User: A lone glutamate, the only acidic residue in the site, sits on a strand of my target, UPF0235 protein DMENIID0002_01370. What makes an antibody Fv suit this surface?

Target: MQYMSKIFNYNPNKKLAIIALKVKANAKTNKIGEFVIINNQYHLKLSIKAVPKDGKANDAIVNFLSKEWKICKNNFEIILGHTNILKLLAIKNIELDYLNLHLKHYIHKIEV

Starting Fv: VH: QITLKESGPTLVKPTQTLTLTCTFSGFSVDDEGVVISWIRQPPGKALEWLASIENEDNKHYNPSLKSRLTVTKDTSKNQVVLTMTNMDPVDTATYYCARFTIPYDAYWGQGTLVTVSS VL: DIQMTQSPSSLSTSVGDRVTITCRASQDIPVALAWYQQKPGKAPKLLIHDADFLQSGVASRFSGSGSGTDFTFTISSLQPEDVATYFCQQLKSDPWTFGQGTKLEIK

Computed backbone of the complex, before any changes:
């Protein structure tokens, strides 16, 4: 659990999480991968079947993660990188322990 | 140290084509999450985004100017080039190139003033 | 296009005062908003991203808040070096658009 605090930003007073994503659009399947380091920040790898055009991939990301993590999709927002494969995802009204319950499954090996 | 510098003509006549080069150091334009953008500021006015090019060569243009703009990159020279056709006096502005990364950072060049007049 | 309307257009106040600047978006942009500082003849400097997330190396007296269409930028205690023009930028959709700016001066 101590590695999770270095992987994403969480503000307990606002119950707000910020998670960086690396997204492959036009993928064969929707899939959540492992964390990787890009620009000195951990990014969750994500594959999305939707095309990377006109916000379709971003909508699909939110819909997919909402279903996978059982978090209301209105709590999600992509706040940076709307047209880039690297994105910043905000999750509002989220308890840290609940989010960690889901994210721990994507931590395979964190290199130091 | 990340740096960007704009270069090109400072005076252009109406109808001519402007070519600006952004030369940078401390990173590669092909590094993941790098976006190089061109943004201009007319004297005393708000900033206006012109174009962006991503590390994966995806290009984005301001729709109001798209027919006049081309952005390209040359990774071997660490350069991004903006071309803007049919220049007009209203295009007089300081032109910036900027490096954005996802997440957390933005680095701007010092800007170059381009004056369009007869 | 999403229009960003910023107020006030200028503000003159004293060292140590609290400064508040607002931006309103013509469309919902959840938290996709940045705040910049620009000094005369210089390039913009990013202060705040994601509406309220302070850029690394930026003084803690700067803060941001808001979501949706209404956003606020605050300097908790104005310092002499804070004399500049401040403006917002929406990052929700192309074209990225900027507020007209607020010129901040010290009395």
């Amino acid at each position: 659990m101590q590695y999770m605090s270095k992987i994403f930003n969480y503000n307990p007073n606002k119950k707000l999480a910020i998670i960086a994503l690396k997204v492959k659009a036009n993928a064969k399947t929707n899939k959540i991968g492992e964390f990787v380091i890009i620009n000195n920040q951990y990014h969750l790898k994500l594959s999305i079947k939707a095309v990377p055009k006109d916000g379709k991939a971003n909508d699909a990301i939110v819909n997919f993660l909402s279903k996978e993590w059982k978090i209301c999709k209105n709590n999600f927002e992509i706040i940076l990188g709307h047209t880039n494969i690297l994105k910043l995802l905000a999750i509002k009204n989220i308890e840290l322990d609940y989010l960690n319950l889901h994210l721990k499954h994507y931590i395979h090996k964190i290199e130091v | 140290q990340i740096t960007l510098k704009e270069s090109g003509p400072t005076l252009v006549k109406p109808t001519q084509t402007l070519t600006l080069t952004c030369t940078f150091s401390g990173f590669s334009v092909d590094d993941e999450g790098v976006v190089i953008s061109w943004i201009r500021q007319p004297p005393g006015k708000a900033l206006e985004w012109l174009a962006s090019i991503e590390n994966e060569d995806n290009k984005h243009y301001n729709p109001s100017l798209k027919s006049r703009l081309t952005v390209t990159k040359d990774t071997s020279k660490n350069q991004v080039v903006l071309t803007m056709t049919n220049m007009d006096p209203v295009d007089t502005a300081t032109y910036y190139c900027a490096r954005f990364t996802i997440p957390y950072d933005a680095y701007w060049g010092q800007g170059t003033l381009v004056t369009v007049s007869s | 296009d999403i229009q960003m309307t910023q107020s006030p257009s200028s503000l003159s106040t004293s060292v140590g005062d609290r400064v508040t600047i607002t931006c309103r978006a013509s469309q919902d942009i959840p938290v996709a908003l940045a705040w910049y500082q620009q000094k005369p003849g210089k390039a913009p400097k990013l202060l705040i991203h994601d509406a309220d997330f302070l850029q690394s190396g930026v003084a803690s007296r700067f803060s941001g808040s808001g979501s949706g269409t209404d956003f606020t930028f605050t300097i908790s205690s104005l310092q002499p070096e804070d004399v500049a023009t401040y403006f917002c930028q929406q990052l929700k959709s192309d074209p990225w658009t900027f507020g007209q700016g607020t010129k901040l001066e010290i009395k």

Model: All structures and outcomes here are computed predictions, not laboratory measurements. With each chain numbered sequentially, that glutamate is target Glu77. The light chain covers it along with target Ile79 and Lys14, while the heavy chain meets the target loop around Thr83 and rests CDR-H3 against target Leu80, Leu86 and Leu88. This Fv is our first baseline.

User: What does heavy-chain Glu54Arg + light-chain Asp50Ser do?

Model: The pair is predicted to be deleterious. In the baseline, heavy-chain Glu54 in CDR-H2 hydrogen-bonds to target Thr83 and touches Asn84, while light-chain Asp50 in CDR-L2 lies against target Ile79. The mutant cannot be placed reliably. Arginine may fit the polar loop poorly, but either edit could be responsible.

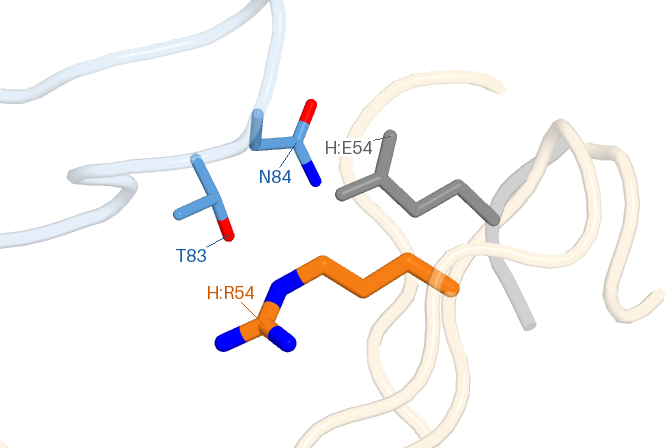
Heavy-chain Glu54Arg is shown near target Thr83 and Asn84, with the old side chain gray, the new one orange and target residues blue. Dashes in these pictures mark polar contacts in a single prediction; the text follows the consensus of the predictions, so the two can differ.

User: And light-chain Pro30Lys + Asp52Lys?

Model: This mutant is also predicted to be deleterious. Light-chain Pro30 in CDR-L1 rests against target Glu77, and light-chain Asp52 in CDR-L2 forms a salt bridge with target Lys14. The new contacts are uncertain, though lysine facing lysine plausibly costs more than any attraction to the glutamate repays.

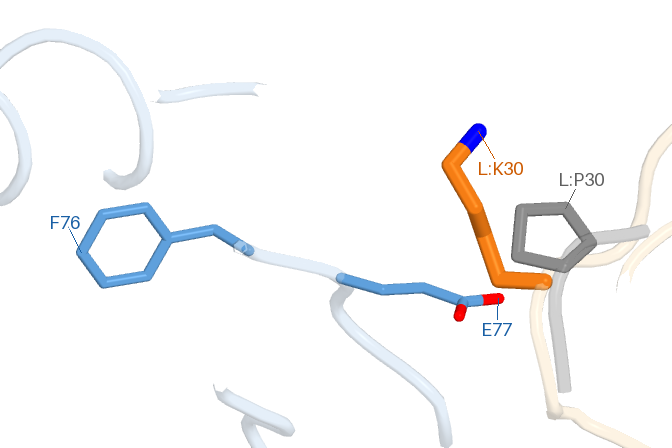
Light-chain Pro30Lys is overlaid on the baseline's pose, beside target Phe76 and Glu77.

User: How about heavy-chain Glu56Asn + light-chain Pro30Ser?

Model: Together they are predicted to be beneficial, and both enter the baseline. Light-chain Ser30 hydrogen-bonds to target Glu77, which proline cannot do. Heavy-chain residue 56 in CDR-H2 exchanges packing against target Ile85 for a glancing contact with Thr83. Elsewhere, heavy-chain Ile102 gains a backbone hydrogen bond to target His43, heavy-chain Pro103 reaches target Ala20, and light-chain Val31 meets target Leu16. The two edits' shares cannot be separated.

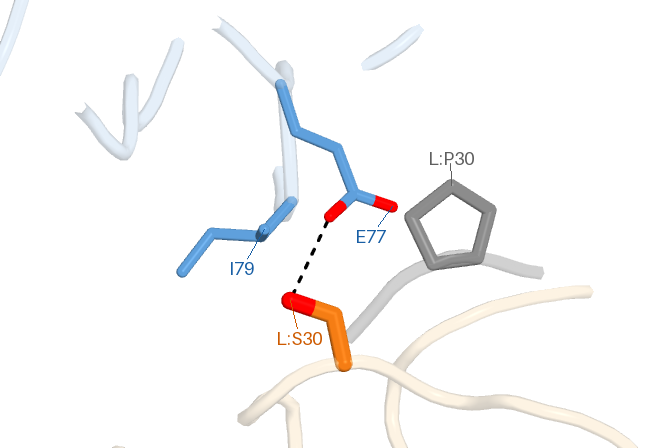
Light-chain Pro30Ser appears with target Glu77 and Ile79.

User: What happens with heavy-chain Asn58Ser + Pro103Ser?

Model: The predicted effect is deleterious. In CDR-H2, Asn58 hydrogen-bonds to the backbone of target Thr83, whereas the shorter serine finds no lasting partner. In CDR-H3, Pro103 nestles against target Ala20, Gln41 and Leu88, but serine only grazes Gln41. The bond to target His43 also disappears, so losses in either loop could matter.

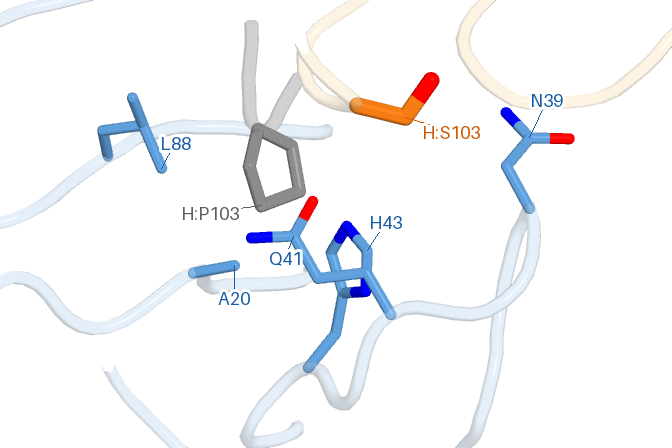
Heavy-chain Pro103Ser is drawn among target Ala20, Gln41, His43 and Leu88.

User: What about light-chain Ser30Arg?

Model: It is predicted to be strongly deleterious. The serine that hydrogen-bonds to target Glu77 is gone, and no dependable arrangement of the complex emerges. Arginine offers a complementary charge, so the likelier problem is its length and bulk.

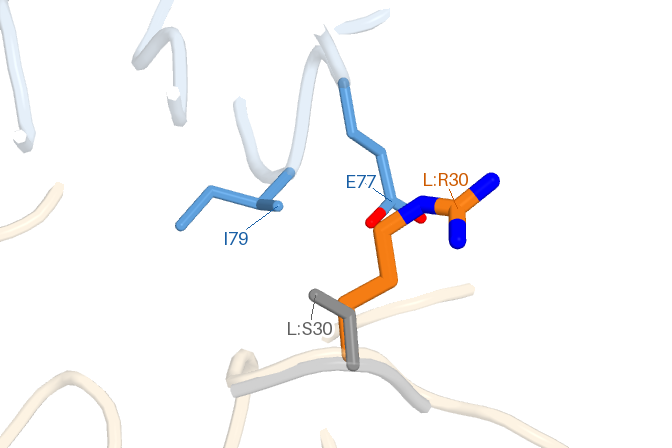
Light-chain Ser30Arg is superimposed on the baseline's pose, near target Glu77 and Ile79.

User: And light-chain Leu91Asp?

Model: This too is predicted to be strongly deleterious. Light-chain Leu91 in CDR-L3 sits against target Leu80. The mutant's placement is unresolved, but burying a carboxylate beside leucine would probably strip away its water without supplying a polar partner.

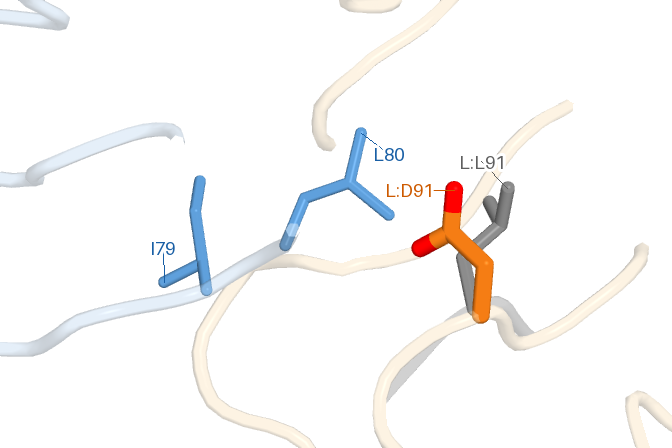
Light-chain Leu91Asp is shown beside target Ile79 and Leu80.

User: How does light-chain His49Tyr + Phe53Trp fare?

Model: A strongly deleterious effect is predicted. The framework residue His49 only brushes target Asn9, while Phe53 in CDR-L2 lies against target Asn9 and Tyr10. The mutant has no trustworthy geometry. Enlarging two nearby rings may crowd this patch, but neither edit can be blamed alone.

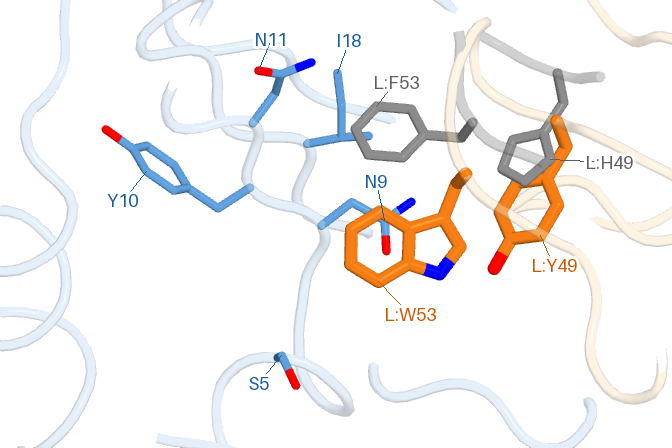
Light-chain His49Tyr + Phe53Trp appears with target Asn9, Tyr10, Asn11 and Ile18.

User: What does light-chain Ser30Asn do?

Model: The edit is predicted to be beneficial and joins the baseline. Asparagine keeps the hydrogen bond to target Glu77 and adds packing against Glu77 and Ile79. Its amide seems to fill the space better than a hydroxyl while staying compact. Meanwhile, heavy-chain Ile102 gains a backbone hydrogen bond to target Asn39, and heavy-chain Pro103 loses touch with target Ala20.

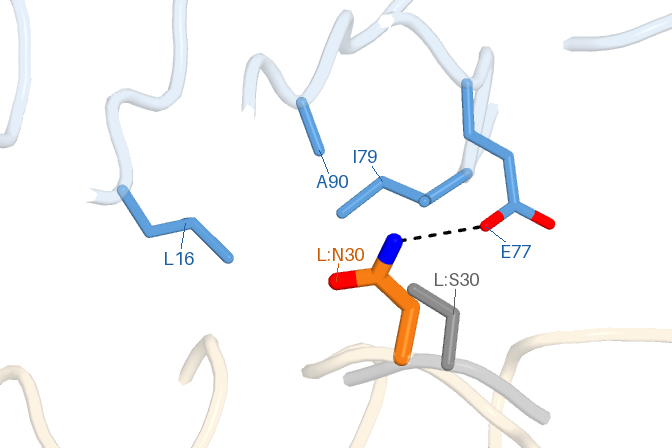
Light-chain Ser30Asn is drawn with target Leu16, Glu77, Ile79 and Ala90.

User: And heavy-chain Tyr104Leu?

Model: It is predicted to be beneficial, so the baseline takes it up. This CDR-H3 tyrosine packs against target Leu80, which leucine hardly reaches. Heavy-chain Pro103 regains target Ala20, and heavy-chain Ile102 loses its bond to target Asn39. These contacts do not clearly explain the gain, though a smaller residue might let the loop settle better.

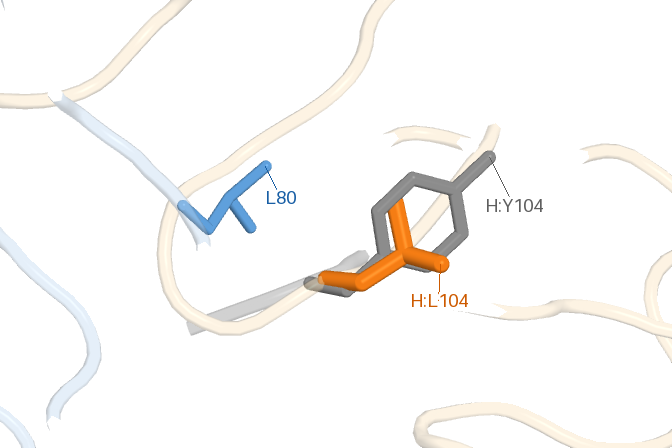
Heavy-chain Tyr104Leu is shown next to target Leu80.

User: What about light-chain Asn30Ser + Phe53Trp?

Model: That combination is predicted to be deleterious. Serine still bonds to target Glu77 but gives up Ile79, and tryptophan keeps target Asn9 but gives up Ile18. The heavy chain gains a contact with target Asn39 and loses packing on Leu86 and Thr83. Since serine alone already trails asparagine, that reversal probably contributes.

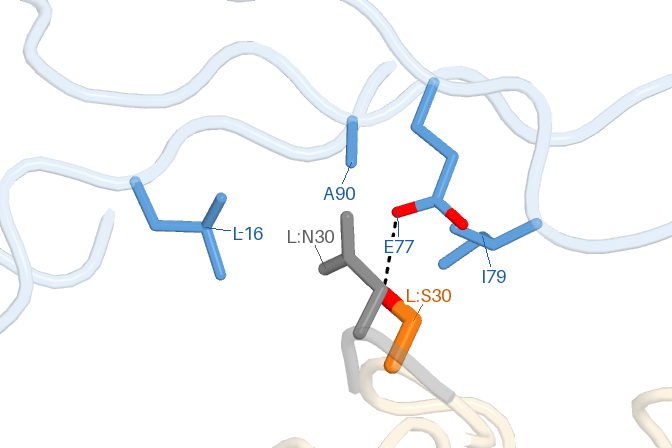
Light-chain Asn30Ser appears among target Leu16, Glu77, Ile79 and Ala90.

User: And light-chain Asn30Ser + Asp52Glu?

Model: Again the prediction is deleterious. Glutamate preserves aspartate's hydrogen bond to target Asn11 and salt bridge with Lys14, and adds packing against Asn11. However, serine lets go of target Ile79, and the heavy chain loses hydrogen bonds to target Thr83 and Asn84 plus a contact with Leu86. The serine is once more a plausible cause.

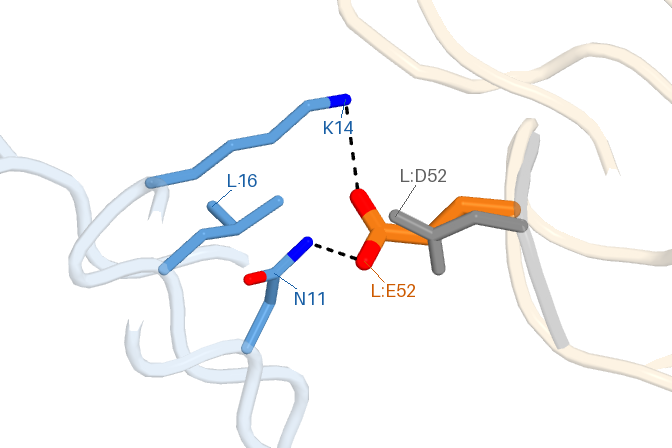
Light-chain Asp52Glu is drawn beside target Asn11, Lys14 and Leu16.

User: How does heavy-chain Pro103Gln turn out?

Model: Glutamine is predicted to be strongly deleterious. Of proline's target partners, Ala20, Gln41 and Leu88, it keeps only Leu88. New heavy-chain contacts form with target Lys22 and Asn39, but CDR-H2 loses hydrogen bonds to target Thr83 and Asn84. Proline's rigid ring likely both fills this spot and shapes CDR-H3, which also fits the earlier serine mutant.

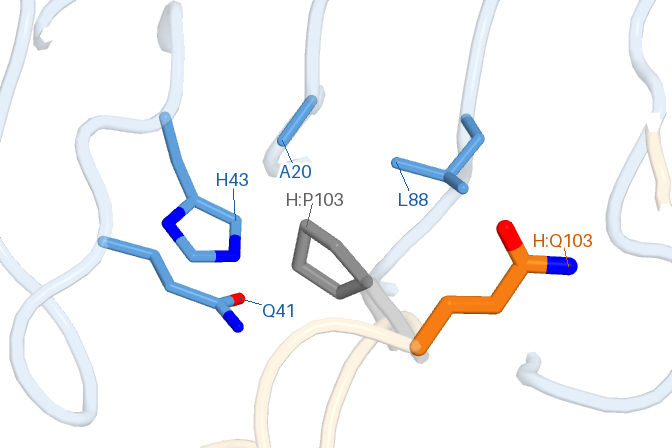
Heavy-chain Pro103Gln is shown with target Ala20, Gln41, His43 and Leu88.

User: What happens with light-chain Asp52Glu + Phe53Trp?

Model: The pair is predicted to be beneficial and becomes part of the baseline. The longer glutamate retains its polar links to target Asn11 and Lys14 while also packing against Asn11. Tryptophan spreads over target Asn9 and Tyr10, where phenylalanine meets Asn9 and Ile18. Heavy-chain Glu54 gains packing against target Thr83, as does light-chain Leu91 against target Leu80. Neither edit earns sole credit, but each also appears in a losing mutant with light-chain Asn30Ser, which adds to the suspicion on that serine.

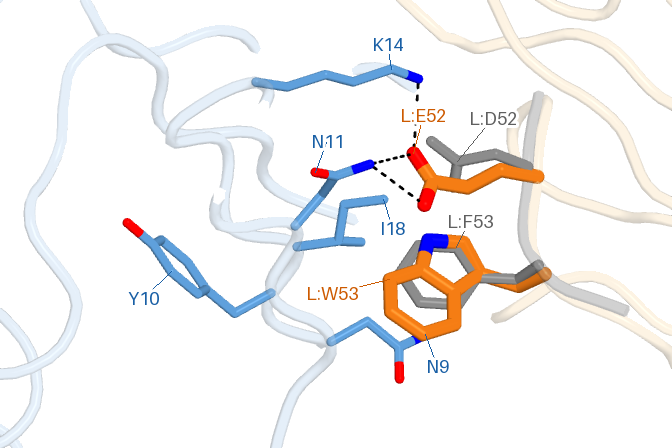
Light-chain Asp52Glu + Phe53Trp appears with target Asn9, Tyr10, Asn11, Lys14 and Ile18.

User: How about heavy-chain Glu32His + light-chain Leu91Ile?

Model: This mutant is predicted to be deleterious. In CDR-H1, histidine keeps the backbone hydrogen bond to target Asn39 and the contact with Leu86, but trades Ile38 for Ile85 and forfeits the salt bridge with Lys22. Light-chain Ile91 still touches target Leu80. The missing charge pair is the more obvious explanation, although isoleucine's branching could also matter.

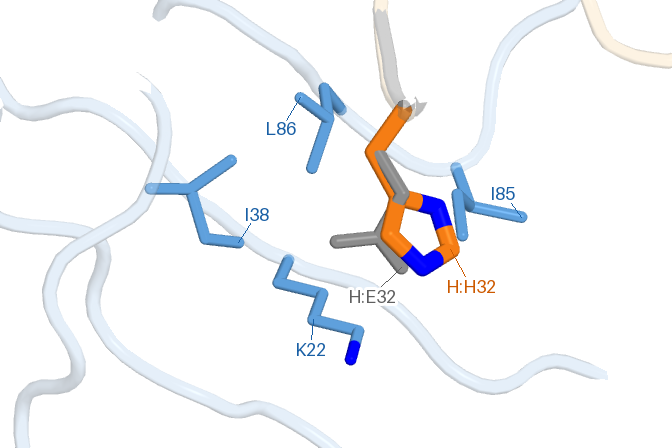
Heavy-chain Glu32His is drawn near target Lys22, Ile38, Ile85 and Leu86.

User: And heavy-chain Ile102Val?

Model: It is predicted to be neutral, and the baseline keeps isoleucine. Valine loses target Asn84 but still covers Leu80, Gly81, Leu86 and Lys87, while heavy-chain Glu32 slips off target Ile38. Isoleucine's extra carbon apparently adds little to this CDR-H3 contact.

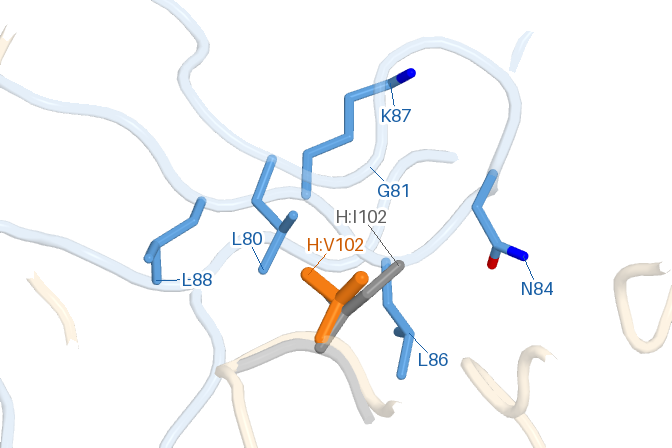
Heavy-chain Ile102Val is shown among target Leu80, Gly81, Asn84, Leu86 and Lys87.

User: Which design comes out best overall?

Model: Relative to the start, it carries heavy-chain Glu56Asn + Tyr104Leu and light-chain Pro30Asn + Asp52Glu + Phe53Trp. Together these are predicted to be strongly beneficial, and the interface is modelled with confidence.

Its sequence: VH: QITLKESGPTLVKPTQTLTLTCTFSGFSVDDEGVVISWIRQPPGKALEWLASIENNDNKHYNPSLKSRLTVTKDTSKNQVVLTMTNMDPVDTATYYCARFTIPLDAYWGQGTLVTVSS VL: DIQMTQSPSSLSTSVGDRVTITCRASQDINVALAWYQQKPGKAPKLLIHDAEWLQSGVASRFSGSGSGTDFTFTISSLQPEDVATYFCQQLKSDPWTFGQGTKLEIK

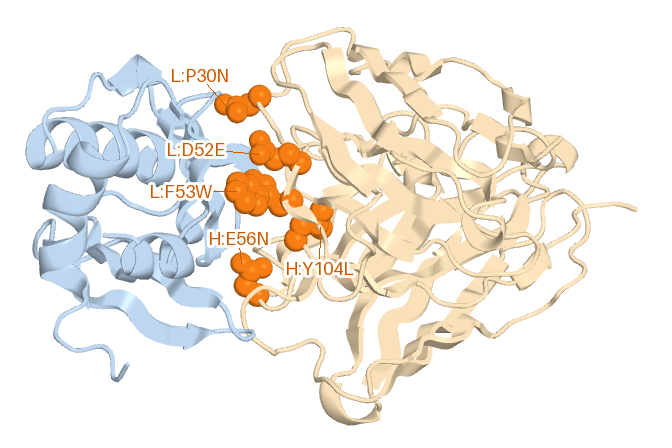
The whole final complex shows the target in pale blue and the binder in pale orange, with side chains that differ from the start as orange spheres.

User: So what does this target want from a binder?

Model: The predictions favor compact nonpolar side chains over the target's leucines: isoleucine or valine at heavy-chain 102, proline at heavy-chain 103 and leucine at light-chain 91, with leucine preferred to tyrosine at heavy-chain 104.

Around that patch, they favor a short hydrogen-bond donor at light-chain 30, with asparagine the best tried against target Glu77 and Ile79. The best design also sets acids at heavy-chain 32 and light-chain 52 opposite target Lys22 and Lys14, and an aromatic ring at light-chain 53 over target Asn9 and Tyr10. Its polar heavy-chain Glu54, Asn55, Asn56, Asn58 and His60 hydrogen-bond to the target loop at Thr83 and Asn84.

The clearest things to avoid are arginine at light-chain 30, aspartate at light-chain 91 and glutamine at heavy-chain 103. With less certainty, because those edits come in pairs, the predictions also discourage removing the acids that face the target's lysines or enlarging light-chain 49 and 53 together.